The starting design was a minibinder of 93 residues, modelled against a DUF2591 domain-containing protein from Candidatus Accumulibacter vicinus.

Target sequence: MKIKDLSGEALNYAVCVAEGNGGKLSTEGFVYYLHEGSEFLIFPDYLSWADGGPIIERECITITAYGEASDSPKNPDYWEACIHARDETIVMTGSSPLEAAMKCYVAYKIGDEVEIPEELR

Starting design: GERPSIVVPRPGASPSAYEAAAEYVEDNPPEAAKRVLVEMFGPTEEEVEENPEELERRLEELEEEVSKEGDEQSKGLLKLIRALREAVRRRRQ

Co-folded model of the target and the binder:
Amino acid sequence: MKIKDLSGEALNYAVCVAEGNGGKLSTEGFVYYLHEGSEFLIFPDYLSWADGGPIIERECITITAYGEASDSPKNPDYWEACIHARDETIVMTGSSPLEAAMKCYVAYKIGDEVEIPEELR
Amino acid sequence: GERPSIVVPRPGASPSAYEAAAEYVEDNPPEAAKRVLVEMFGPTEEEVEENPEELERRLEELEEEVSKEGDEQSKGLLKLIRALREAVRRRRQ
């Protein structure tokens, strides 16, 4: 599946994979992982600031709001995120800052496509 | 601060893990309780959102059944059920 087409739990799954945690789906279709030896399943939500914000900071992801008027960021039409790698700039867009940023992160770590479980397509 | 991830006891977790989960549910926003409920006890997210009265009744029944056991294994689970029941009650308000 192309990164640009990811949203919701499919995108959350892709970020979980990009983080090196792998990813399993619960019966209800939520992404989780389990560290070896742990008694707890971890259900991340990378489309939240709590889980996605640290990634944005760590990876130095640039986020820009775009609106009908370029000087009116209070109600933007879409969001853009980019990562400036030495050899290229990776750019993604989304309906929220977190969506754009997480797409950008997945593209940076994995590439243009990622395998998404059929349940999340 | 905010809690980045929701933590759910795995199947077969120890009584102390259930106690820790109960404390987590008590200390965190309602979304944590919802995830634990859905993943451990089987209601869908829609059932949690749309029929909290029935969910609370089911949890009351489960609490009653587990309280009859009285052993060390059931104490942690009972604490978790009570925390979840309280969280459901709070969501209704």

The binder laid a short strand alongside a strand of the target, with backbone hydrogen bonds from its Ile6 and Val8 to target Phe43 and Leu41. Before the strand, binder Pro4 and Ser5 met a target helix at Ala50 and Asp51. After it, binder Arg10, Ser14 and Ala17 gathered around target Glu39. Further along, helical residues of the binder faced target Ser26, Glu28, Phe30 and Phe43.

Everything said here about structure and binding comes from computed predictions, and none of it was measured. Each round mutated the best design so far, called the reference, and was judged against it.

## Round 1: Ala17

The first mutation changed alanine 17 to glycine. The alanine, in the binder's first helix, rested against target Glu39 and Phe40.

By the model, the variant was much less likely to bind, and it was set aside. No reliable bound arrangement emerged. Glycine removes the methyl group and tends to destabilize helices, so both the packing and its support may have suffered.

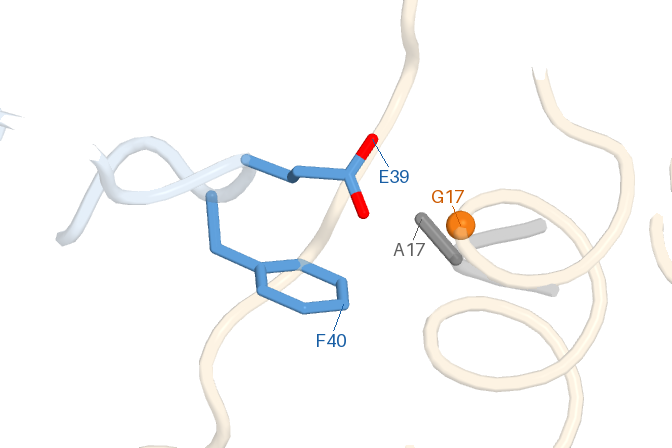
Binder alanine 17 to glycine, overlaid on the earlier pose near target Glu39 and Phe40, with the old side chain gray, the new orange and target residues blue. Dashes in these pictures mark polar contacts in a single prediction; the text goes by what most predictions agree on, which may be fewer bonds.

## Round 2: Glu39

In the binder's second helix, glutamate 39 was changed to glutamine. The glutamate had hydrogen-bonded to target Ser26 and lain against target Phe43.

The modelled interface deteriorated, and glutamate stayed. The variant could not be placed on the target with confidence. Glutamine has nearly the same shape but no charge, which suggests that the carboxylate mattered, perhaps as the stronger acceptor for the serine hydroxyl.

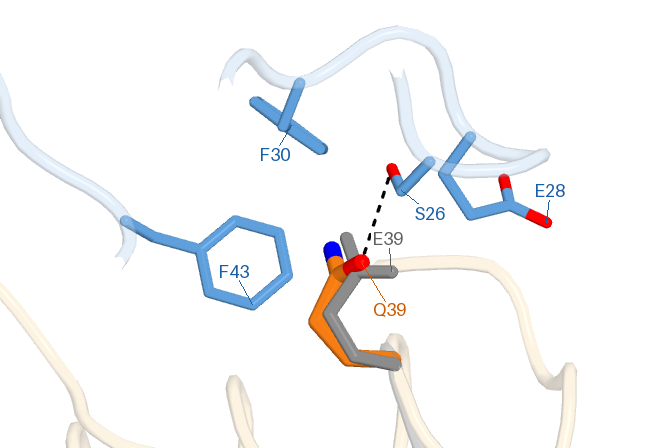
Binder glutamate 39 to glutamine, with target Ser26, Glu28, Phe30 and Phe43.

## Round 3: Glu45

Glutamate 45, in the binder's third helix, was mutated to serine. It had been packed against target Phe30.

This variant was expected to be a stronger binder and became the reference. Ser45 hydrogen-bonded to target Glu28 through both backbone and side chain, although binder Ser5 lost its backbone bond to target Asp51. Replacing a negative charge with a small hydrogen-bond donor probably suited the acidic neighbor.

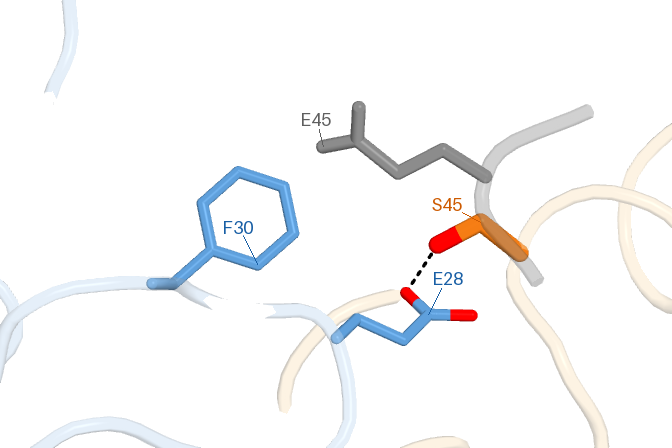
Binder glutamate 45 to serine, with target Glu28 and Phe30.

## Round 4: Val38

Next came valine 38 to isoleucine, in the binder's second helix, where the valine touched target Glu28.

The model rated binding less likely, so valine was retained. Isoleucine touched the same glutamate, and the contacts do not explain the difference.

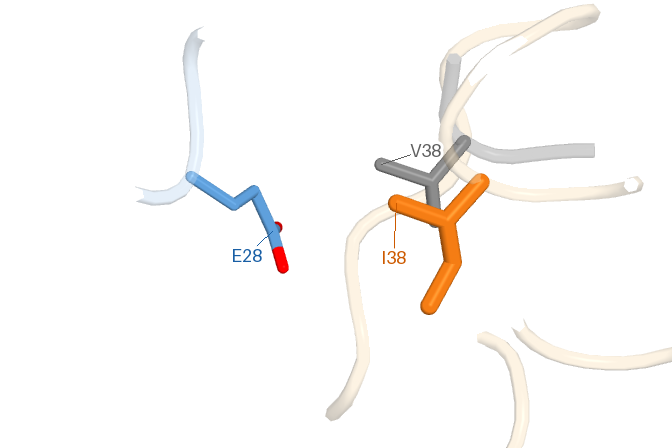
Binder valine 38 to isoleucine, beside target Glu28.

## Round 5: Val8

On the binder's strand, valine 8 was changed to phenylalanine. Its backbone had paired with target Leu41 while its side chain leaned on target Phe43.

The modelled interface deteriorated sharply, and the mutation was dropped. No dependable pose was found. Paired strands lie at a nearly fixed spacing, and an aromatic ring may have been too large to let these backbones meet.

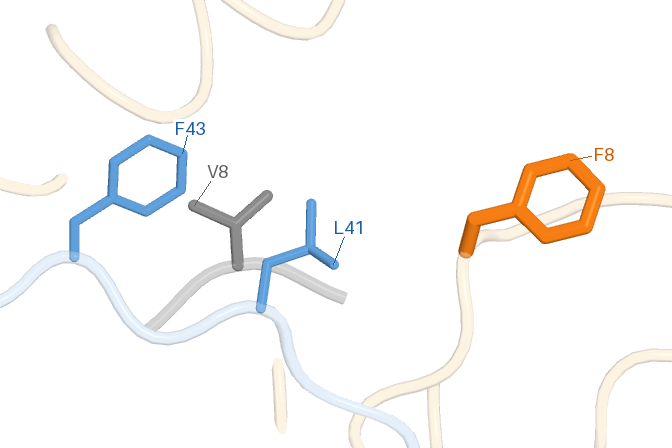
Binder valine 8 to phenylalanine, overlaid on the earlier pose with target Leu41 and Phe43.

## Round 6: Arg10

Arginine 10, in the loop after the binder's strand, was mutated to lysine. It had lain against target Leu34, Glu39 and Leu41, hydrogen-bonded to the backbone of target Ser38, and paired its own backbone with that of target Glu39.

A weaker binder was predicted, and the reference stood. Lysine preserved those interactions and also packed against target Ser38 and Phe40, so the contacts offer no clear reason. Touching more of the target did not guarantee a better prediction.

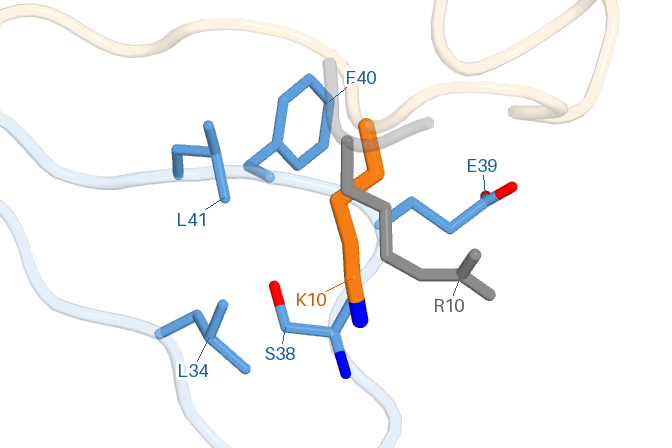
Binder arginine 10 to lysine, among target Leu34, Ser38, Glu39, Phe40 and Leu41.

## Round 7: Ser5

Just ahead of the binder's strand, serine 5 was changed to arginine. The serine's side chain had hydrogen-bonded to target Asp51.

Binding became far less likely by the model, and serine was kept. The complex had no well-defined arrangement. Arginine can form a salt bridge with aspartate, but a site within reach of a short hydroxyl side chain may have had no room for such a long one.

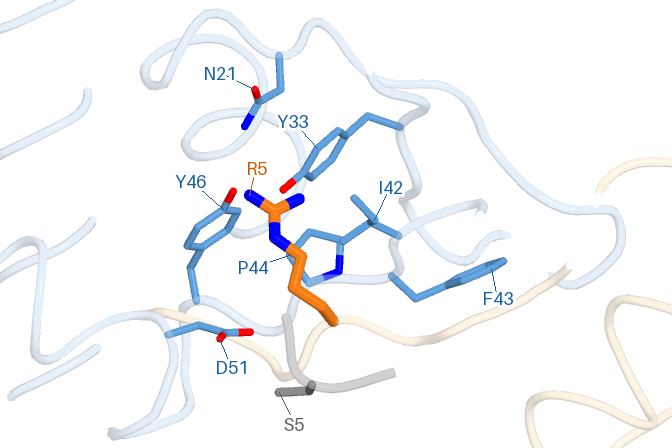
Binder serine 5 to arginine, overlaid on the earlier pose near target Tyr33, Ile42, Phe43 and Asp51.

## Round 8: Ile6, Arg10, Ala21 and Arg35

Four binder mutations were made together: isoleucine 6 to leucine, arginine 10 to asparagine, alanine 21 to glutamate and arginine 35 to glutamine. Ile6 had paired with the backbone of target Phe43, and Arg10 had engaged target Leu34, Ser38, Glu39 and Leu41. Ala21, in the first helix, only grazed target Phe40. Arg35, in the second helix, lay on target Phe30 and Phe43 and, in this reference, formed a salt bridge with target Glu28.

The combination was expected to be a much weaker binder and was discarded. It gave no trustworthy pose. Losing the salt bridge or disturbing the strand could have contributed, but the effect could not be assigned to any single mutation.

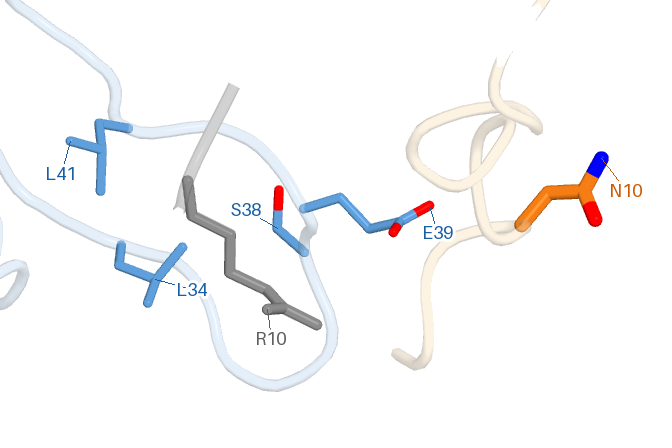
Binder arginine 10 to asparagine, overlaid on the earlier pose with target Leu34, Ser38, Glu39 and Leu41.

## Round 9: Ser14

Serine 14, in the loop leading into the binder's first helix, was mutated to tyrosine. Both its backbone and its side chain had hydrogen-bonded to target Glu39.

The modelled interface deteriorated greatly, leaving the reference unchanged. The position of the bound variant was uncertain. Tyrosine also carries a hydroxyl, but at the far end of a ring, where it probably could not join the backbone in holding the same glutamate.

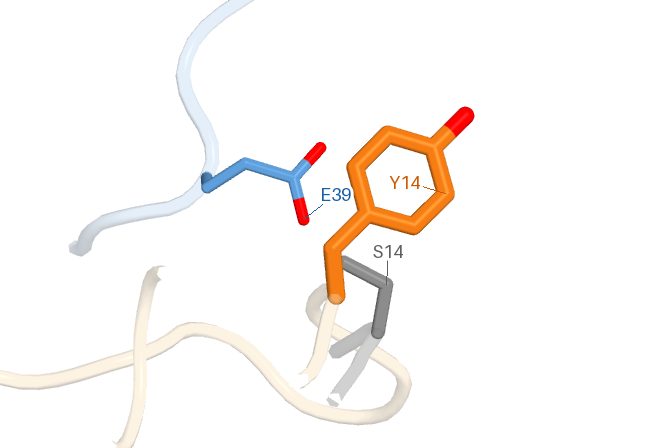
Binder serine 14 to tyrosine, beside target Glu39.

## Round 10: Arg35

Binder arginine 35 was changed to alanine. The arginine had spanned target Phe30 and Phe43 and paired its charge with target Glu28.

The model made this variant much less likely to bind, and it was not kept. No convincing complex was obtained. A methyl group offers neither reach nor charge, so the aromatic packing and the salt bridge were presumably lost together.

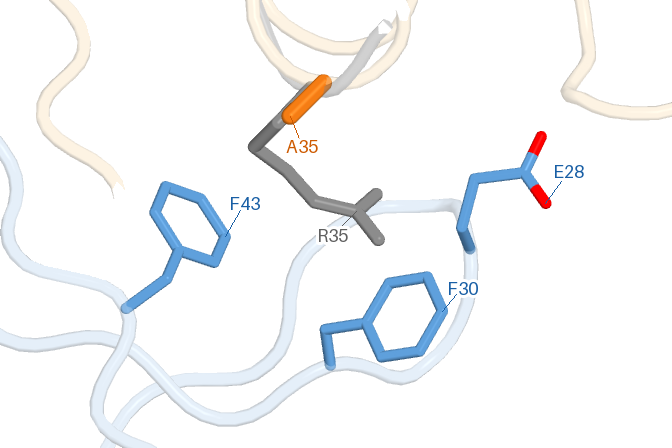
Binder arginine 35 to alanine, with target Glu28, Phe30 and Phe43.

## Round 11: Pro4

Near the binder's N-terminus, proline 4 was mutated to tryptophan. In the reference, this loop residue only brushed target Asp51.

The variant was expected to bind more weakly, so proline remained. Tryptophan made the same faint contact. Its large ring apparently found no useful surface to cover, though the contacts alone do not account for the decline.

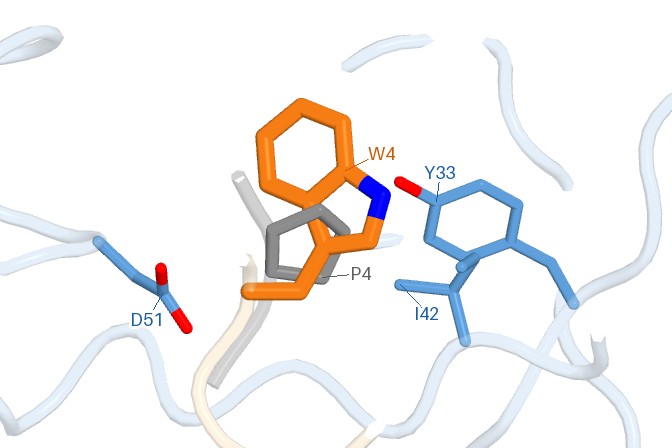
Binder proline 4 to tryptophan, near target Tyr33, Ile42 and Asp51.

## Round 12: Arg35

Binder arginine 35 was now changed to leucine, replacing the side chain that met target Glu28, Phe30 and Phe43.

Again a far weaker binder was predicted, and arginine stayed. The model settled on no reliable pose. Leucine is a reasonable partner for aromatic rings, yet it did not substitute. Taken with alanine, this suggested that the site needed arginine's length, its positive charge, or both.

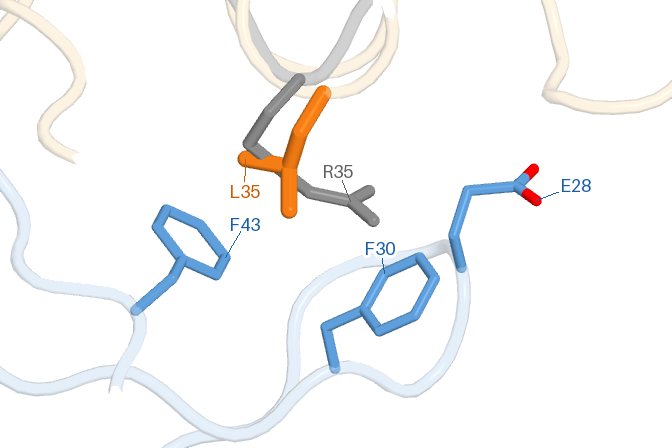
Binder arginine 35 to leucine, with target Glu28, Phe30 and Phe43.

## Round 13: Pro4

Binder proline 4, with its light touch on target Asp51, was mutated to glycine.

The modelled interface improved, and this design became the reference. Gly4 lay lightly against target Phe43, Asp45, Ser48, Ala50 and Asp51, and binder Ser5 regained its backbone hydrogen bond to target Asp51. Glycine allows backbone angles that proline and tryptophan disfavor, which may have let the loop settle closer to the target.

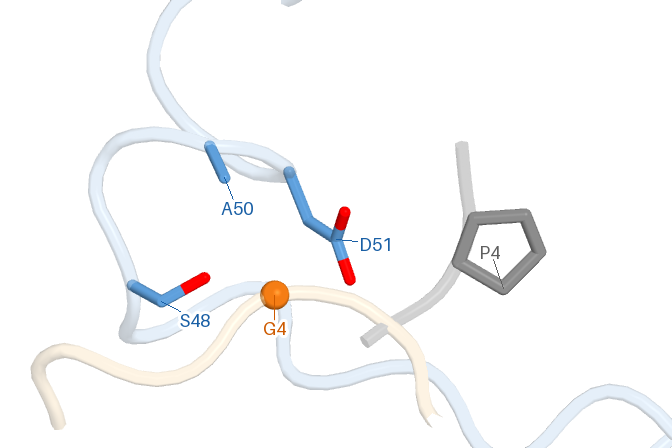
Binder proline 4 to glycine, with the old binder overlaid on the new pose near target Ser48, Ala50 and Asp51.

## Round 14: Ala17

In the binder's first helix, alanine 17 was changed to leucine. The alanine still sat against target Glu39 and Phe40.

By the model, binding was far less likely, and the mutation was rejected. No pose could be assigned with confidence. Since glycine had also fared badly, the space seemed to fit a methyl group, with leucine probably crowding it.

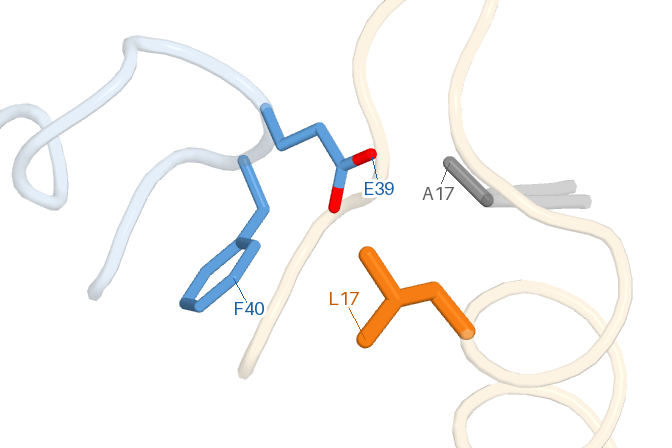
Binder alanine 17 to leucine, with target Glu39 and Phe40.

## Round 15: Glu39

Binder glutamate 39 was mutated to serine. The glutamate had kept its hydrogen bond to target Ser26 and its packing against target Phe43.

A large deterioration of the modelled interface followed, and glutamate was retained. Ser39 no longer bonded to target Ser26 and scarcely reached target Phe43. Glutamine had given up the charge, and serine gave up the length as well, so both properties probably counted.

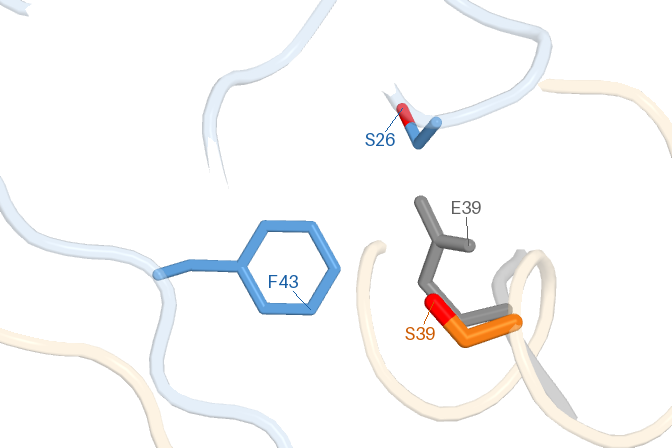
Binder glutamate 39 to serine, with target Ser26 and Phe43.

## Round 16: Val7, Arg10, Tyr24 and Ser67

This round combined four binder mutations: valine 7 to asparagine, arginine 10 to leucine, tyrosine 24 to glutamine and serine 67 to alanine. Val7, on the strand, had packed against target Phe40 and Ile42, while Arg10 still engaged target Leu34, Ser38, Glu39 and Leu41. Tyr24 and Ser67, in the first and fourth helices, had no persistent contact with the target.

The variant was expected to be a stronger binder, and all four mutations passed into the reference. Asn7 kept only the contact with target Phe40. Leu10 lost the hydrogen bond to target Ser38 but preserved the backbone pairing with target Glu39, and packed against target Leu34, Glu39, Phe40 and Leu41. Gln24 and Ala67 made no lasting contact either. Leucine plausibly suited that largely hydrophobic patch, but no mutation was tested alone, so none could take the credit.

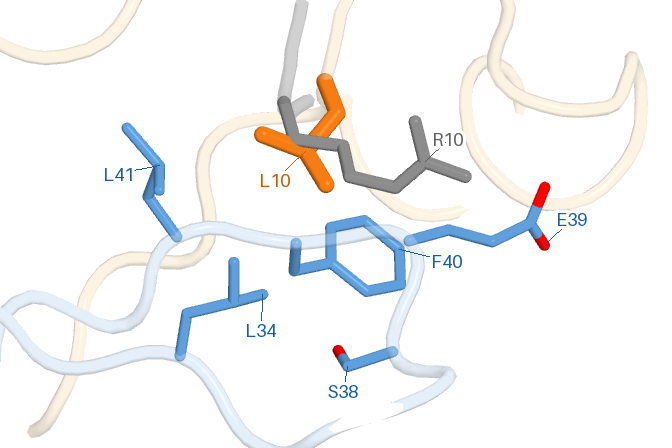
Binder arginine 10 to leucine, among target Leu34, Ser38, Glu39, Phe40 and Leu41.

## Round 17: Ser45

Binder serine 45 was changed to leucine. The serine had hydrogen-bonded to target Glu28 through its backbone and side chain.

The model judged the variant less likely to bind, and serine was kept. Leu45 merely packed against target Glu28, and binder Arg35 lost its salt bridge to that residue. Serine's advantage therefore seemed to go beyond removing the original negative charge: its hydrogen bonds may have held the target glutamate in position for the arginine.

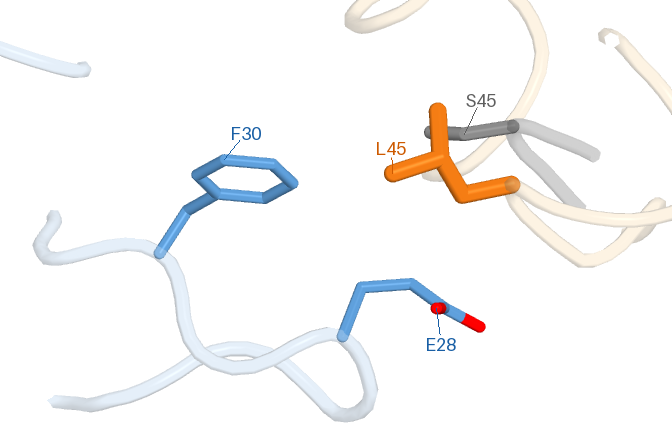
Binder serine 45 to leucine, with target Glu28 and Phe30.

## The final design

The best design overall was the one from round 16: GERGSINVPLPGASPSAYEAAAEQVEDNPPEAAKRVLVEMFGPTSEEVEENPEELERRLEELEEEVAKEGDEQSKGLLKLIRALREAVRRRRQ

It carried Gly4, Asn7, Leu10, Gln24, Ser45 and Ala67, and was expected to be a much stronger binder than the starting design. In its confidently predicted interface, binder Arg3 also formed a salt bridge with target Asp45, the backbone of binder Gly4 hydrogen-bonded to target Ser48, and binder Pro9 rested on target Phe40.

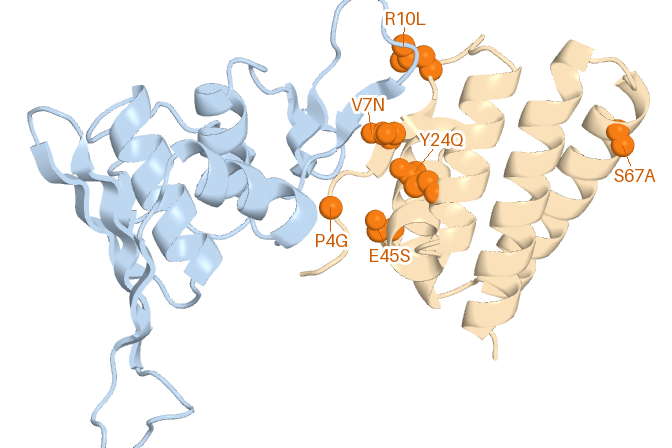
The final complex, with the target pale blue, the binder pale orange and the side chains that differ from the start as orange spheres.

## What the target wants

The predictions favored a binder strand paired with target Leu41 and Phe43 through positions 8 and 6, with a compact valine at 8. Around it they favored small binder residues: a flexible glycine at 4, serines at 5 and 14 to bond with target Asp51 and Glu39, and alanine at 17 against target Glu39 and Phe40. Leucine at binder position 10 was compatible with the patch around target Leu34 and Leu41, although its own contribution was not isolated.

On the binder's helices, the predictions favored long, charged side chains at two positions: arginine at 35, across target Phe30 and Phe43 to Glu28, and glutamate at 39, reaching target Ser26. Target Glu28 was best met by a small hydrogen-bond donor at binder position 45, with valine at 38 alongside.

They disfavored bulk at binder positions 4, 5, 8, 14 and 17, glycine at 17, loss of charge or reach at 35 and 39, and an acidic or hydrophobic side chain at 45. Even the conservative substitutions of lysine at 10 and isoleucine at 38 were predicted to weaken binding.